Side-chain substitutions in a minibinder for a Schlafen AlbA-2 domain protein

Our target is a Schlafen AlbA-2 domain-containing protein from Bifidobacterium dentium, possibly just one domain of it: MGPRVARSVIAGRVRWPIAALFSRGGRLVVRCSIWETYSAFANTEGGMILLGVSERSDHSLHITGVDDAHKLVQDFWNTVHDSSTISSVVLSENDVVVRHTGQGDIVSIDIPRASRERIPVYVGPNPLKGSYRRNGDGDYLCDSETVHAMLRDSDLRPLDRKIVGG

We start from this 64-residue minibinder: MKMTKKELYEYNKKLLKEMKDYFERQGIDIPYQISSDLIDRGNLEEAADFLRKLQRLLDRAKRQ

Co-folded model of the target and the binder:
């Protein structure tokens, strides 16, 4: 039995389960990496998004804060519940928390791995263009072969009881 | 059953240090500065909640 613990996660599929996505200001960017990361975490091993935190070149995390954490949380929920933008909601109210620090407010978003019937979790209306996976140090758009494999594994074949999504 | 404020502070600091020591040996950086700031600012239950969630996440990553 070989080790499949933290070293395989670090070297392989989920290298860093925490992402810091925004500089100070806290606004979600429409073409934004937060939703790519949401998709990627949900499709792999889960993870935590920290808004109001920046990552330095040595990968250390530093608090920058957000201007209006409660508005950011509201914007997050409005977007993730918009089915034309996000394929499914994989987290609950307790997973998105405003944290008050000495350098400002941050938002922590704890994204679980999605259940098999919800995979792939994707951004926009087309899973072939909006499905992401976490690989090492980043989030990457899945190629069509990977998406087709995810679709087969989640609901298509040969399992007749796996047809129902969500 | 209920921990004093001082006891919870020491518990949080000990847990954070143990997480840092363990995961850094595995090559995993944890958000130490953020965690330490939450502990030091006095909302010790909020800090404990963050640490529990962080620990669970890192334990999941370790199992993979």
């Amino acid at each position: 039995m070989g080790p499949r613990v933290a070293r395989s996660v670090i070297a392989g599929r989920v290298r860093w389960p925490i992402a810091a996505l925004f500089s100070r200001g806290g606004r979600l960017v429409v073409r934004c990496s937060i939703w790519e990361t949401y998709s990627a975490f949900a499709n792999t091993e889960g993870g935590m998004i920290l808004l109001g935190v920046s990552e330095r070149s040595d990968h250390s995390l530093h608090i920058t804060g957000v201007d209006d954490a409660h508005k950011l949380v509201q914007d997050f929920w409005n977007t993730v519940h918009d089915s034309s933008t996000i394929s499914s909601v994989v987290l609950s109210e307790n997973d998105v928390v405003v944290r008050h620090t000495g350098q400002g407010d941050i938002v922590s978003i704890d994204i679980p791995r999605a259940s098999r019937e919800r995979i792939p979790v994707y951004v926009g209306p087309n899973p072939l263009k909006g499905s992401y996976r976490r690989n090492g140090d980043g989030d990457y758009l899945c190629d069509s072969e990977t998406v087709h494999a995810m679709l087969r594994d989640s609901d298509l074949r040969p399992l007749d009881r796996k047809i129902v999504g969500g | 059953m209920k921990m004093t404020k001082k006891e919870l502070y020491e518990y949080n600091k000990k847990l954070l240090k143990e997480m840092k020591d363990y995961f850094e040996r595995q090559g995993i950086d944890i958000p130490y500065q953020i965690s330490s700031d939450l502990i030091d600012r006095g909302n010790l239950e909020e800090a404990a909640d963050f640490l529990r969630k962080l620990q669970r996440l890192l334990d999941r990553a370790k199992r993979q």

The site is a mostly hydrophobic surface with polar edges. From the binder's second helix, I28, D29, P31 and I34 cover target W16, I18, V53 and I63, while D37 and R41 meet the target's T101 and G102. From the third helix, F50 and L57 lie around target M48, and E46, D49 and K53 gather near target R99.

Every structure and binding outcome here is computed, and none has been measured. A script chooses the substitutions, and each design is made from and compared with the best so far, which we call the parent.

We begin with E46→S and D49→S, and the design is predicted to bind much worse. In the parent, both residues hold target R99, E46 through its backbone and D49 through a salt bridge. The new design cannot be placed reliably on the target. Removing neighbouring negative charges beside an arginine may be the problem, but we cannot tell what each costs.

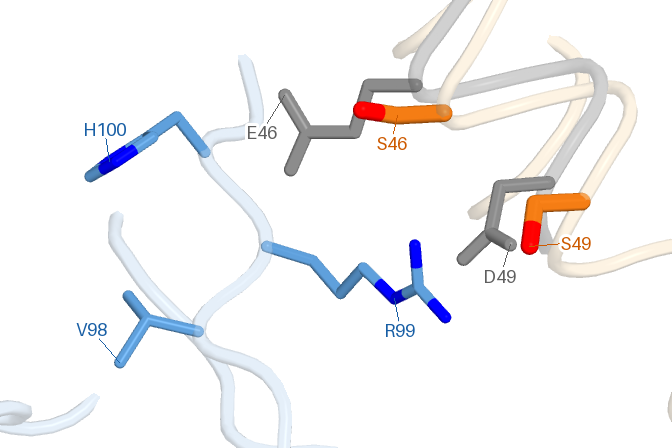
E46→S and D49→S near target V98, R99 and H100, laid onto the parent's pose, with old side chains gray, new ones orange and target residues blue. Only one of the repeated predictions is pictured each time, with dashes for its possible hydrogen bonds; a bond that most other predictions lack is treated as absent in the text.

Next come R25→D, Q26→P, I28→V and D49→S, which together are predicted to strengthen binding. D25 reaches target V9, which R25 did not, and V28 keeps the contact with target W16. Position 26 gives up a faint touch on target I10, and S49 gives up the salt bridge, so that bridge is evidently not essential. The binder moves, K53 loses its hydrogen bond to the backbone of target N94, and I30 settles against target V53, L61 and H62. That largely hydrophobic seat may explain the gain. This design becomes the parent.

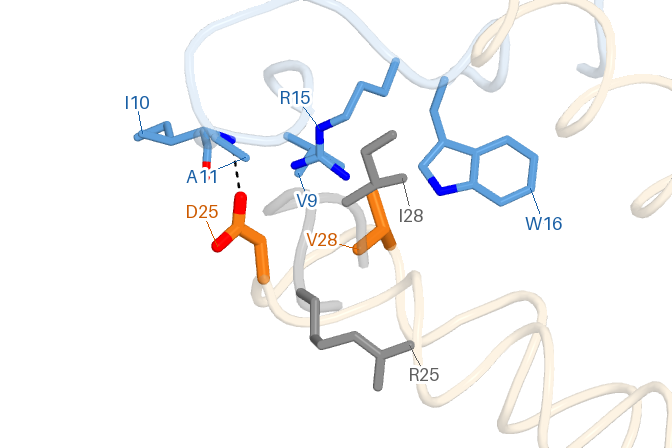
I28→V and R25→D near target V9, I10 and W16, with the old binder laid onto the new pose.

With Y22→W and F50→Q, the predicted effect is strongly negative. The binder's Y22 rested against target W16, and F50 against target M48 and R99. Now no convincing complex emerges. Glutamine is a poor replacement for an aromatic ring on a greasy surface, though the bulkier tryptophan could also be responsible.

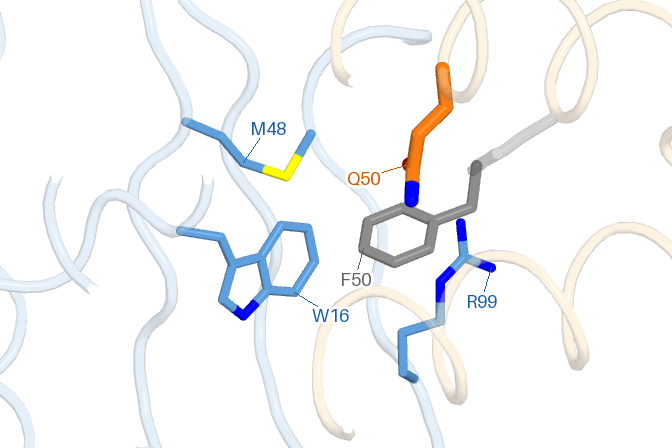
F50→Q beside target W16, M48 and R99.

The pair P31→K and K53→S comes out ahead in the prediction. K53 lay against target M48 and formed a salt bridge with target D110, but it also put a positive charge near target R99. Serine only grazes these residues and plausibly relieves that repulsion. K31 touches target I18 more lightly than the proline did. As the binder readjusts, L57 leaves target I18, P26 meets target L61, Q64 meets target E45, and R60 pairs with target D110. We carry both substitutions forward.

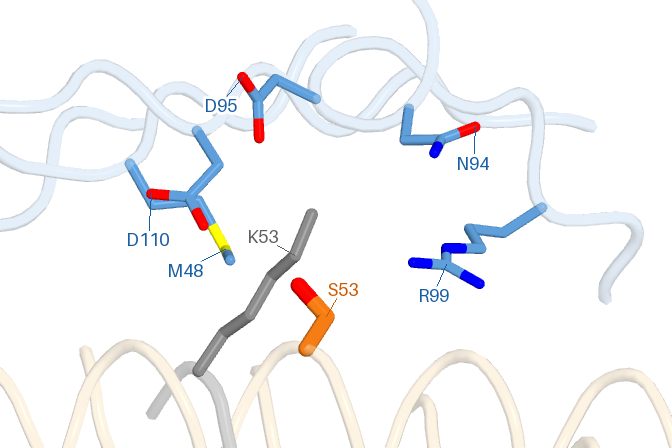
K53→S beside target M48, R99 and D110.

Now take D29→Q and L58→I, a design predicted to bind better. Neither position holds a lasting contact with the target in the parent or in the new design. The binder's placement changes somewhat, but the contacts do not explain the gain. This is our new parent.

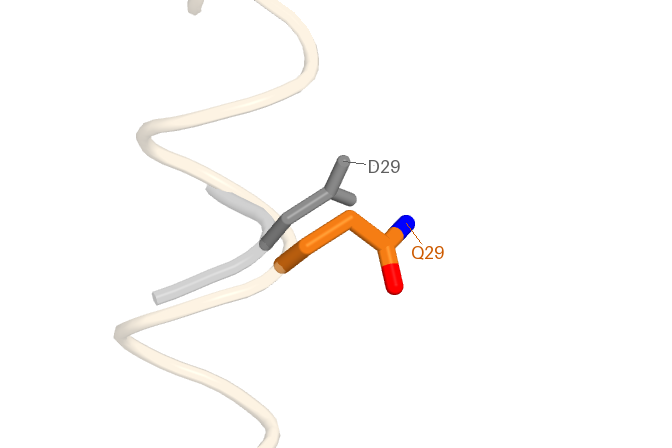
D29→Q, with no target residue close enough to be drawn.

I34→L with L38→M is predicted to be highly deleterious. L34 keeps the isoleucine's contacts with target I63 and I106 and adds target L50. M38 leans on target R99, where the leucine only brushed target H100, and R60 gains a hydrogen bond to the backbone of target E45. These contacts do not account for the loss. Side-chain shape may matter here, and touching more of the target is no guarantee of a better design.

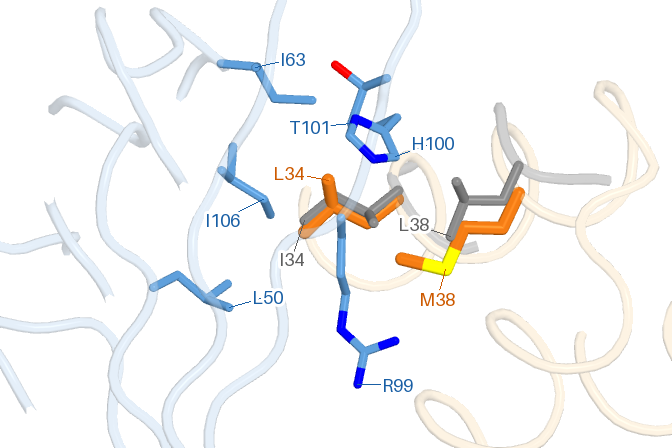
I34→L and L38→M among target L50, I63, R99 and I106.

When we make D37→P and R60→Y, the design falls far behind in the prediction. D37 sat against target T101 and hydrogen-bonded to the backbone of target G102. Proline loses that bond and is likely to distort the helix, and R41 also comes away from target G102. Y60 trades the salt bridge with target D110 for contact with target G46. Although I34 picks up target L50, the binder has loosened its polar hold on both edges of the site.

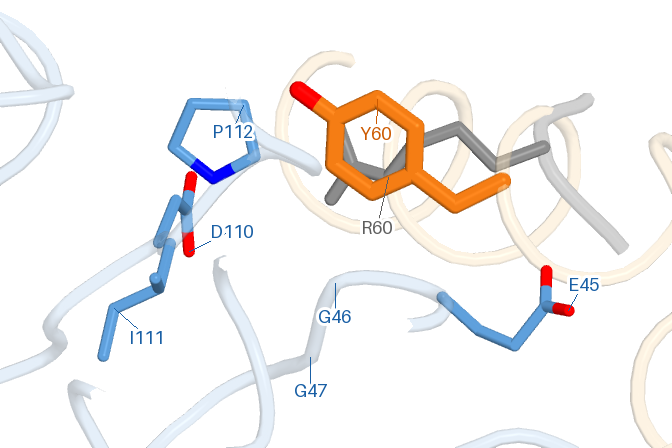
R60→Y near target E45, G46 and D110.

F23→M, D37→N and R56→V are predicted to weaken binding sharply. In the parent, F23 skims target S23, D37 holds target T101 and G102, and R56 forms a salt bridge with target D110. The new design has no dependable position on the target. Asparagine keeps the size of aspartate but drops its charge, which could weaken the backbone hydrogen bond, though the other substitutions may contribute as well.

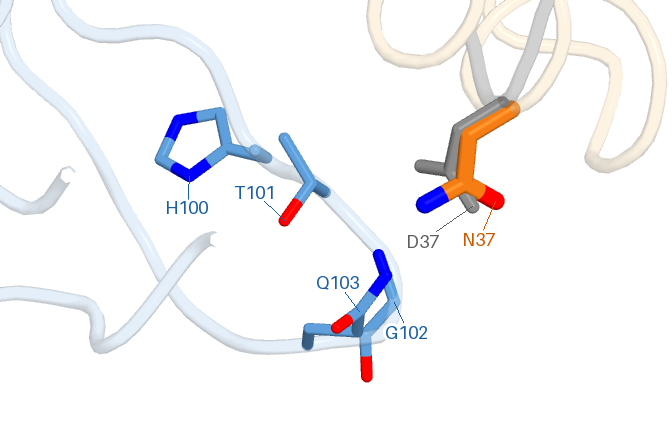
D37→N near target T101, G102 and Q103, laid onto the parent's pose.

For S53→Y, R60→N and Q64→Y, the prediction is much worse binding. The parent's S53 hydrogen-bonds to target R99, R60 pairs with target D110, and Q64 lies against target R24 and E45, hydrogen-bonding to the latter. The resulting complex is too uncertain to read. One possibility is that a tyrosine ring crowds the space where serine fitted beside target R99.

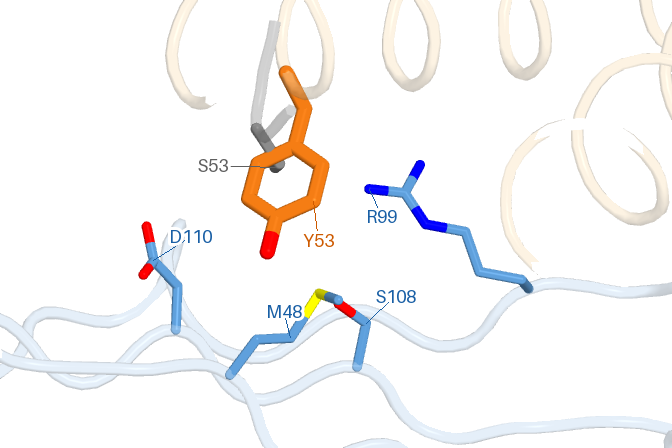
S53→Y among target M48, R99, S108 and D110.

The combination L16→K, N43→E and E46→S is predicted to be beneficial. Position 16 stays out of contact, and position 43 still just skims target H100. The visible change is at 46, where glutamate only grazed target R99 and H100, while serine hydrogen-bonds to R99 through both backbone and side chain. L38 now reaches target R99 too, and F50 extends to target L50 and S108. The short polar side chain may let the helix sit closer. E46→S was also in our first design, so its value may depend on the residues around it. We adopt this design as the parent.

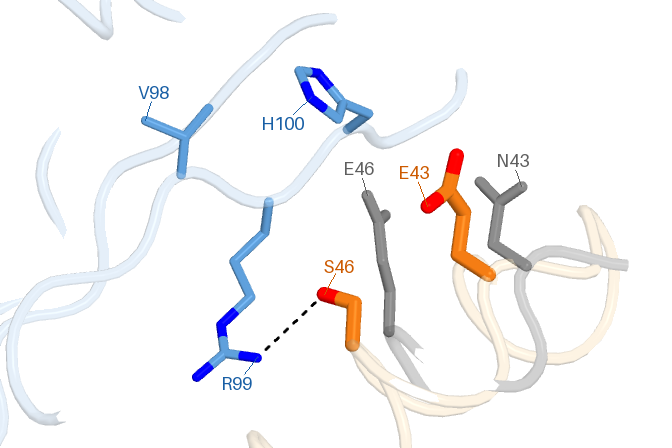
E46→S and N43→E near target V98, R99 and H100.

Then we try K31→A, R41→E and S46→E, and the predicted effect is negative. A31 loses the lysine's contact with target F22. R41 hydrogen-bonded to the backbone of target H100 and lay along T101 and G102, whereas glutamate keeps only G102. E46 retains the backbone bond to target R99 but lacks the serine's side-chain bond. D37 switches its hydrogen bond from target G102 to Q103, and F50 withdraws from target L50 and S108. The cost may be spread over these small losses.

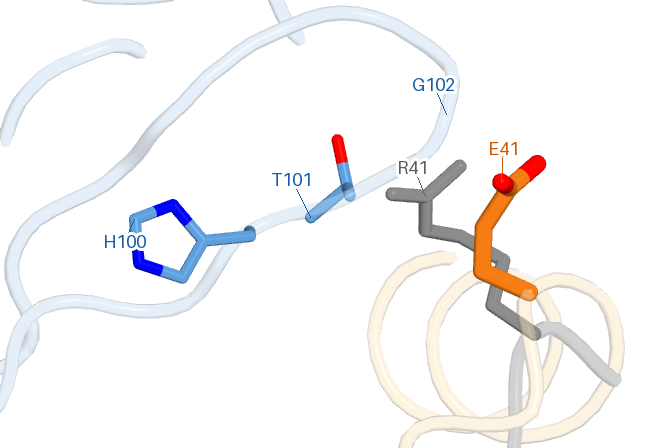
R41→E beside target H100, T101 and G102.

F23→L, R60→T and Q64→R are together predicted to be neutral. L23 leaves target S23, T60 replaces the salt bridge to target D110 with a faint touch on target E45, and R64 lets go of target R24 and E45. P26 also loses target L61, and F50 loses target S108. These contacts appear dispensable here, which suggests that losing the R60 bridge was not the main trouble in earlier designs. The parent stays.

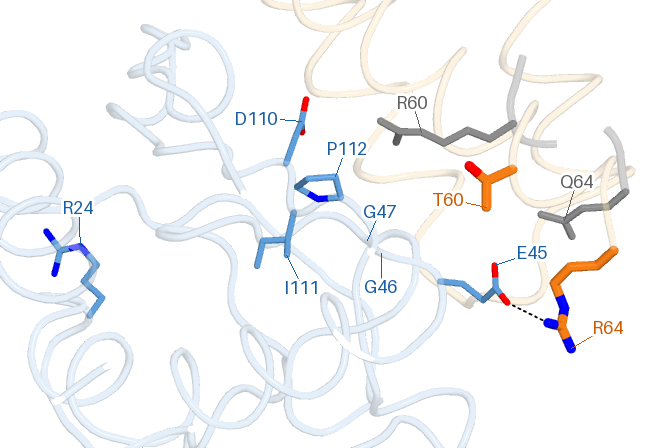
R60→T and Q64→R near target R24, E45 and D110.

I30→P with L54→E is predicted to bind far worse. The binder's I30 nestled among target F22, V53, L61 and H62, and L54 covered target M48. No clear binding mode remains. A proline in the helix and a charge against a methionine could each disrupt this hydrophobic centre.

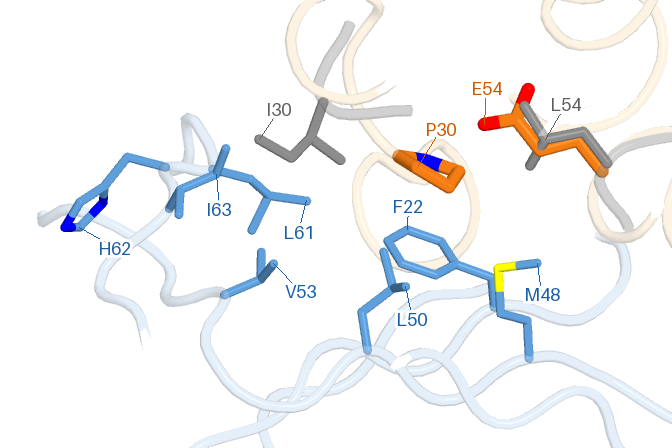
I30→P and L54→E near target F22, M48, V53 and L61, laid onto the parent's pose.

The set D37→L, L54→T, R60→F and Q64→N comes out far behind in the prediction. The binder adopts another orientation, in which none of these positions keeps hold of the target. Gone are their contacts with target T101 and G102, M48, D110, and R24 and E45. Since positions 60 and 64 have tolerated change, the likelier causes are leucine's inability to make the aspartate's hydrogen bond and threonine's smaller hydrophobic surface.

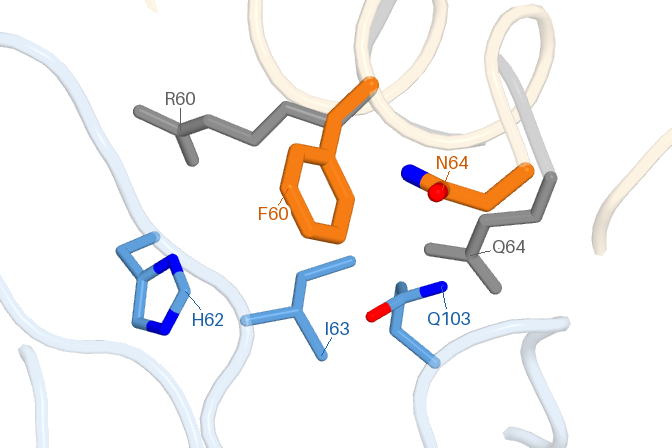
R60→F and Q64→N with target H62, I63 and Q103, the old binder laid onto the new pose.

With P26→V and E43→P, binding is predicted to weaken greatly. P26 lay against target R27 and L61, while E43 hardly reached target H100, and the new design finds no trustworthy placement. The explanation may lie in the binder's backbone, since a rigid proline is removed from the second helix and another is put into the loop that follows it.

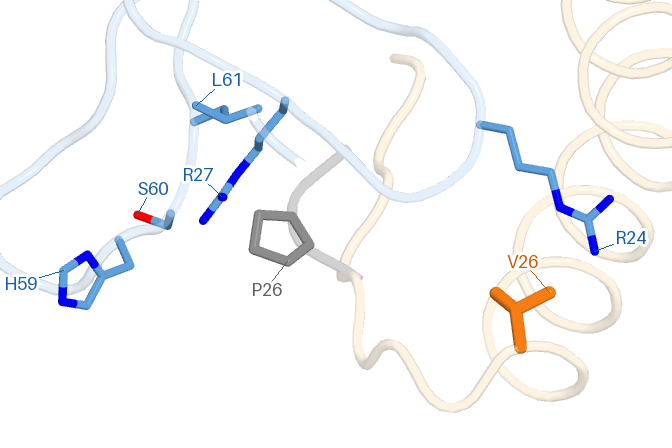
P26→V near target R27, H59 and L61, laid onto the parent's pose.

E24→K, S46→N and L57→A leave predicted binding about the same. Position 24 loses only a glancing contact with target G25. N46 keeps the serine's hydrogen bonds to target R99, rests against it, and adds a bond to the backbone of target V98. Meanwhile A57 gives up the leucine's contacts with target F22, G47 and M48, and F50 loses target L50. A gain at 46 may offset a loss at 57, or both may matter little. We keep the parent.

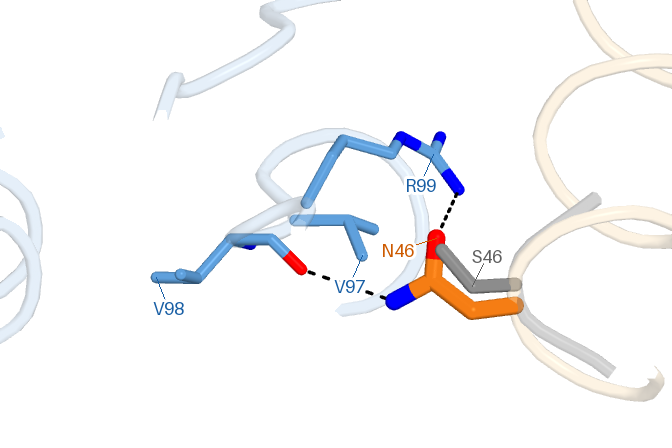
S46→N beside target V97, V98 and R99.

Consider E24→M, I30→E, R41→H and E43→D, whose predicted effect is strongly negative. The binder's position becomes uncertain. Positions 24 and 43 made only marginal contacts, so suspicion falls on the others. E30 would bring a charge into the patch around target F22, V53 and L61, and histidine may be too short to make the arginine's bond to the backbone of target H100.

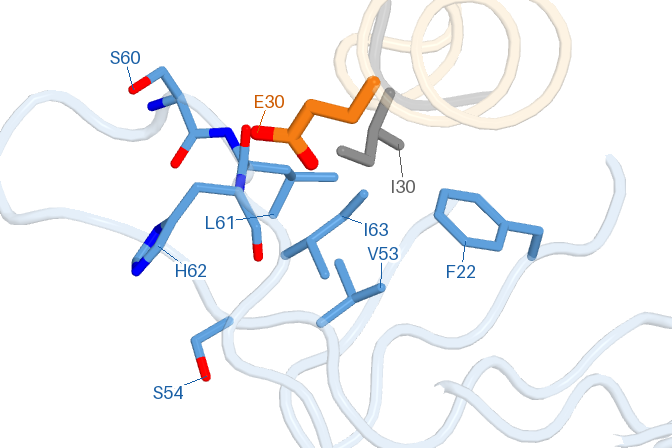
I30→E among target F22, V53, L61 and H62, laid onto the parent's pose.

R56→F and Q64→M make no appreciable difference to predicted binding. F56 loses the salt bridge with target D110, and R60 leaves that residue too, hydrogen-bonding instead to the backbone of target E45. M64 lies against target R24 and E45 as the glutamine did. The salt bridges to target D110 therefore seem optional, and the parent is unchanged.

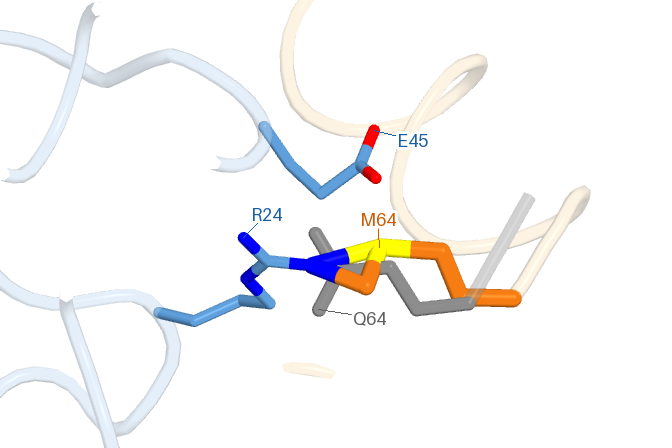
Q64→M beside target R24 and E45.

R41→N, E43→R, L54→P and R63→F give a design predicted to bind much worse. The binder docks in a different way, with R43 forming salt bridges to target D95 and D110. N41 loses the arginine's hold on target H100 through G102, P54 loses target M48, and position 63 stays out of contact. Proline probably disturbs the third helix, and the new bridges evidently do not compensate.

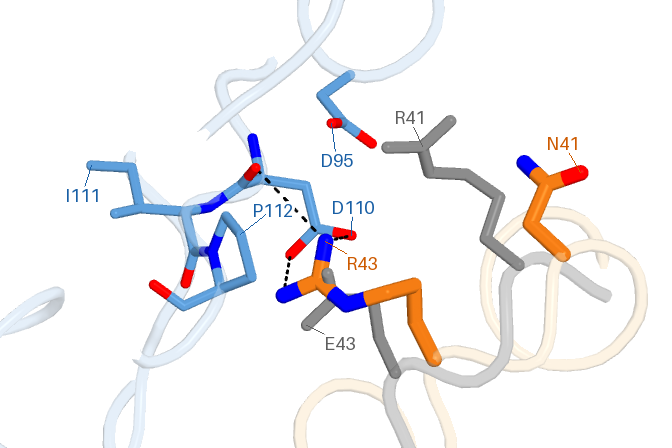
E43→R and R41→N with target D95 and D110, the old binder laid onto the new pose.

The best design overall is the one that added L16→K, N43→E and E46→S. It also inherits R25→D, Q26→P, I28→V, D49→S, P31→K, K53→S, D29→Q and L58→I. It is predicted to bind far better than the starting design, and its interface is modelled with confidence.

Its sequence is: MKMTKKELYEYNKKLKKEMKDYFEDPGVQIKYQISSDLIDRGELESAASFLRSLQRLIDRAKRQ

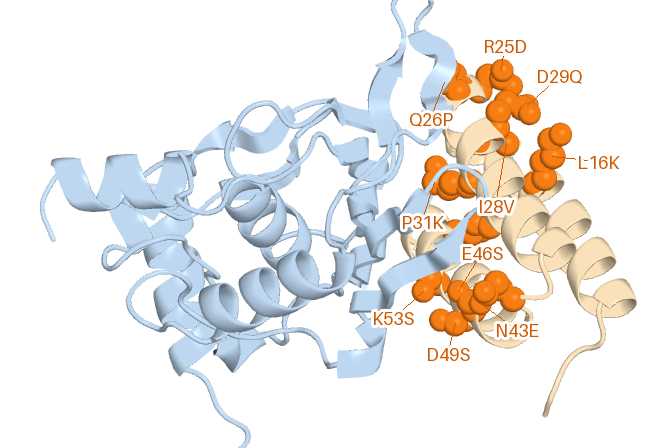
The whole final complex, with the target pale blue, the binder pale orange and side chains that differ from the start as orange spheres.

So what does this target want? Our substitutions always came in groups, so the answer for any one position is an inference. The predictions favor a hydrophobic centre, with binder I30 against target F22, V53 and L61, I34 against target I63 and I106, and F50 and L54 over target M48. Every design that altered one of these binder positions fell far behind, even the one with leucine at 34.

At the edges, the predictions favor D37 and R41 to hydrogen-bond with the target backbone at G102 and H100. Around target R99 they favor small, neutral, polar side chains: serine or asparagine at binder position 46, and serine at 49 and 53. There is more freedom at binder positions 23, 24, 56, 57, 60 and 64, and salt bridges to target D110 look expendable. Proline at binder position 26 seems worth keeping, but the predictions argue against it at 30, 37, 43 and 54. They also argue against polar or charged side chains in the hydrophobic centre, and against a lysine or a bulky ring at binder position 53, next to the target's R99.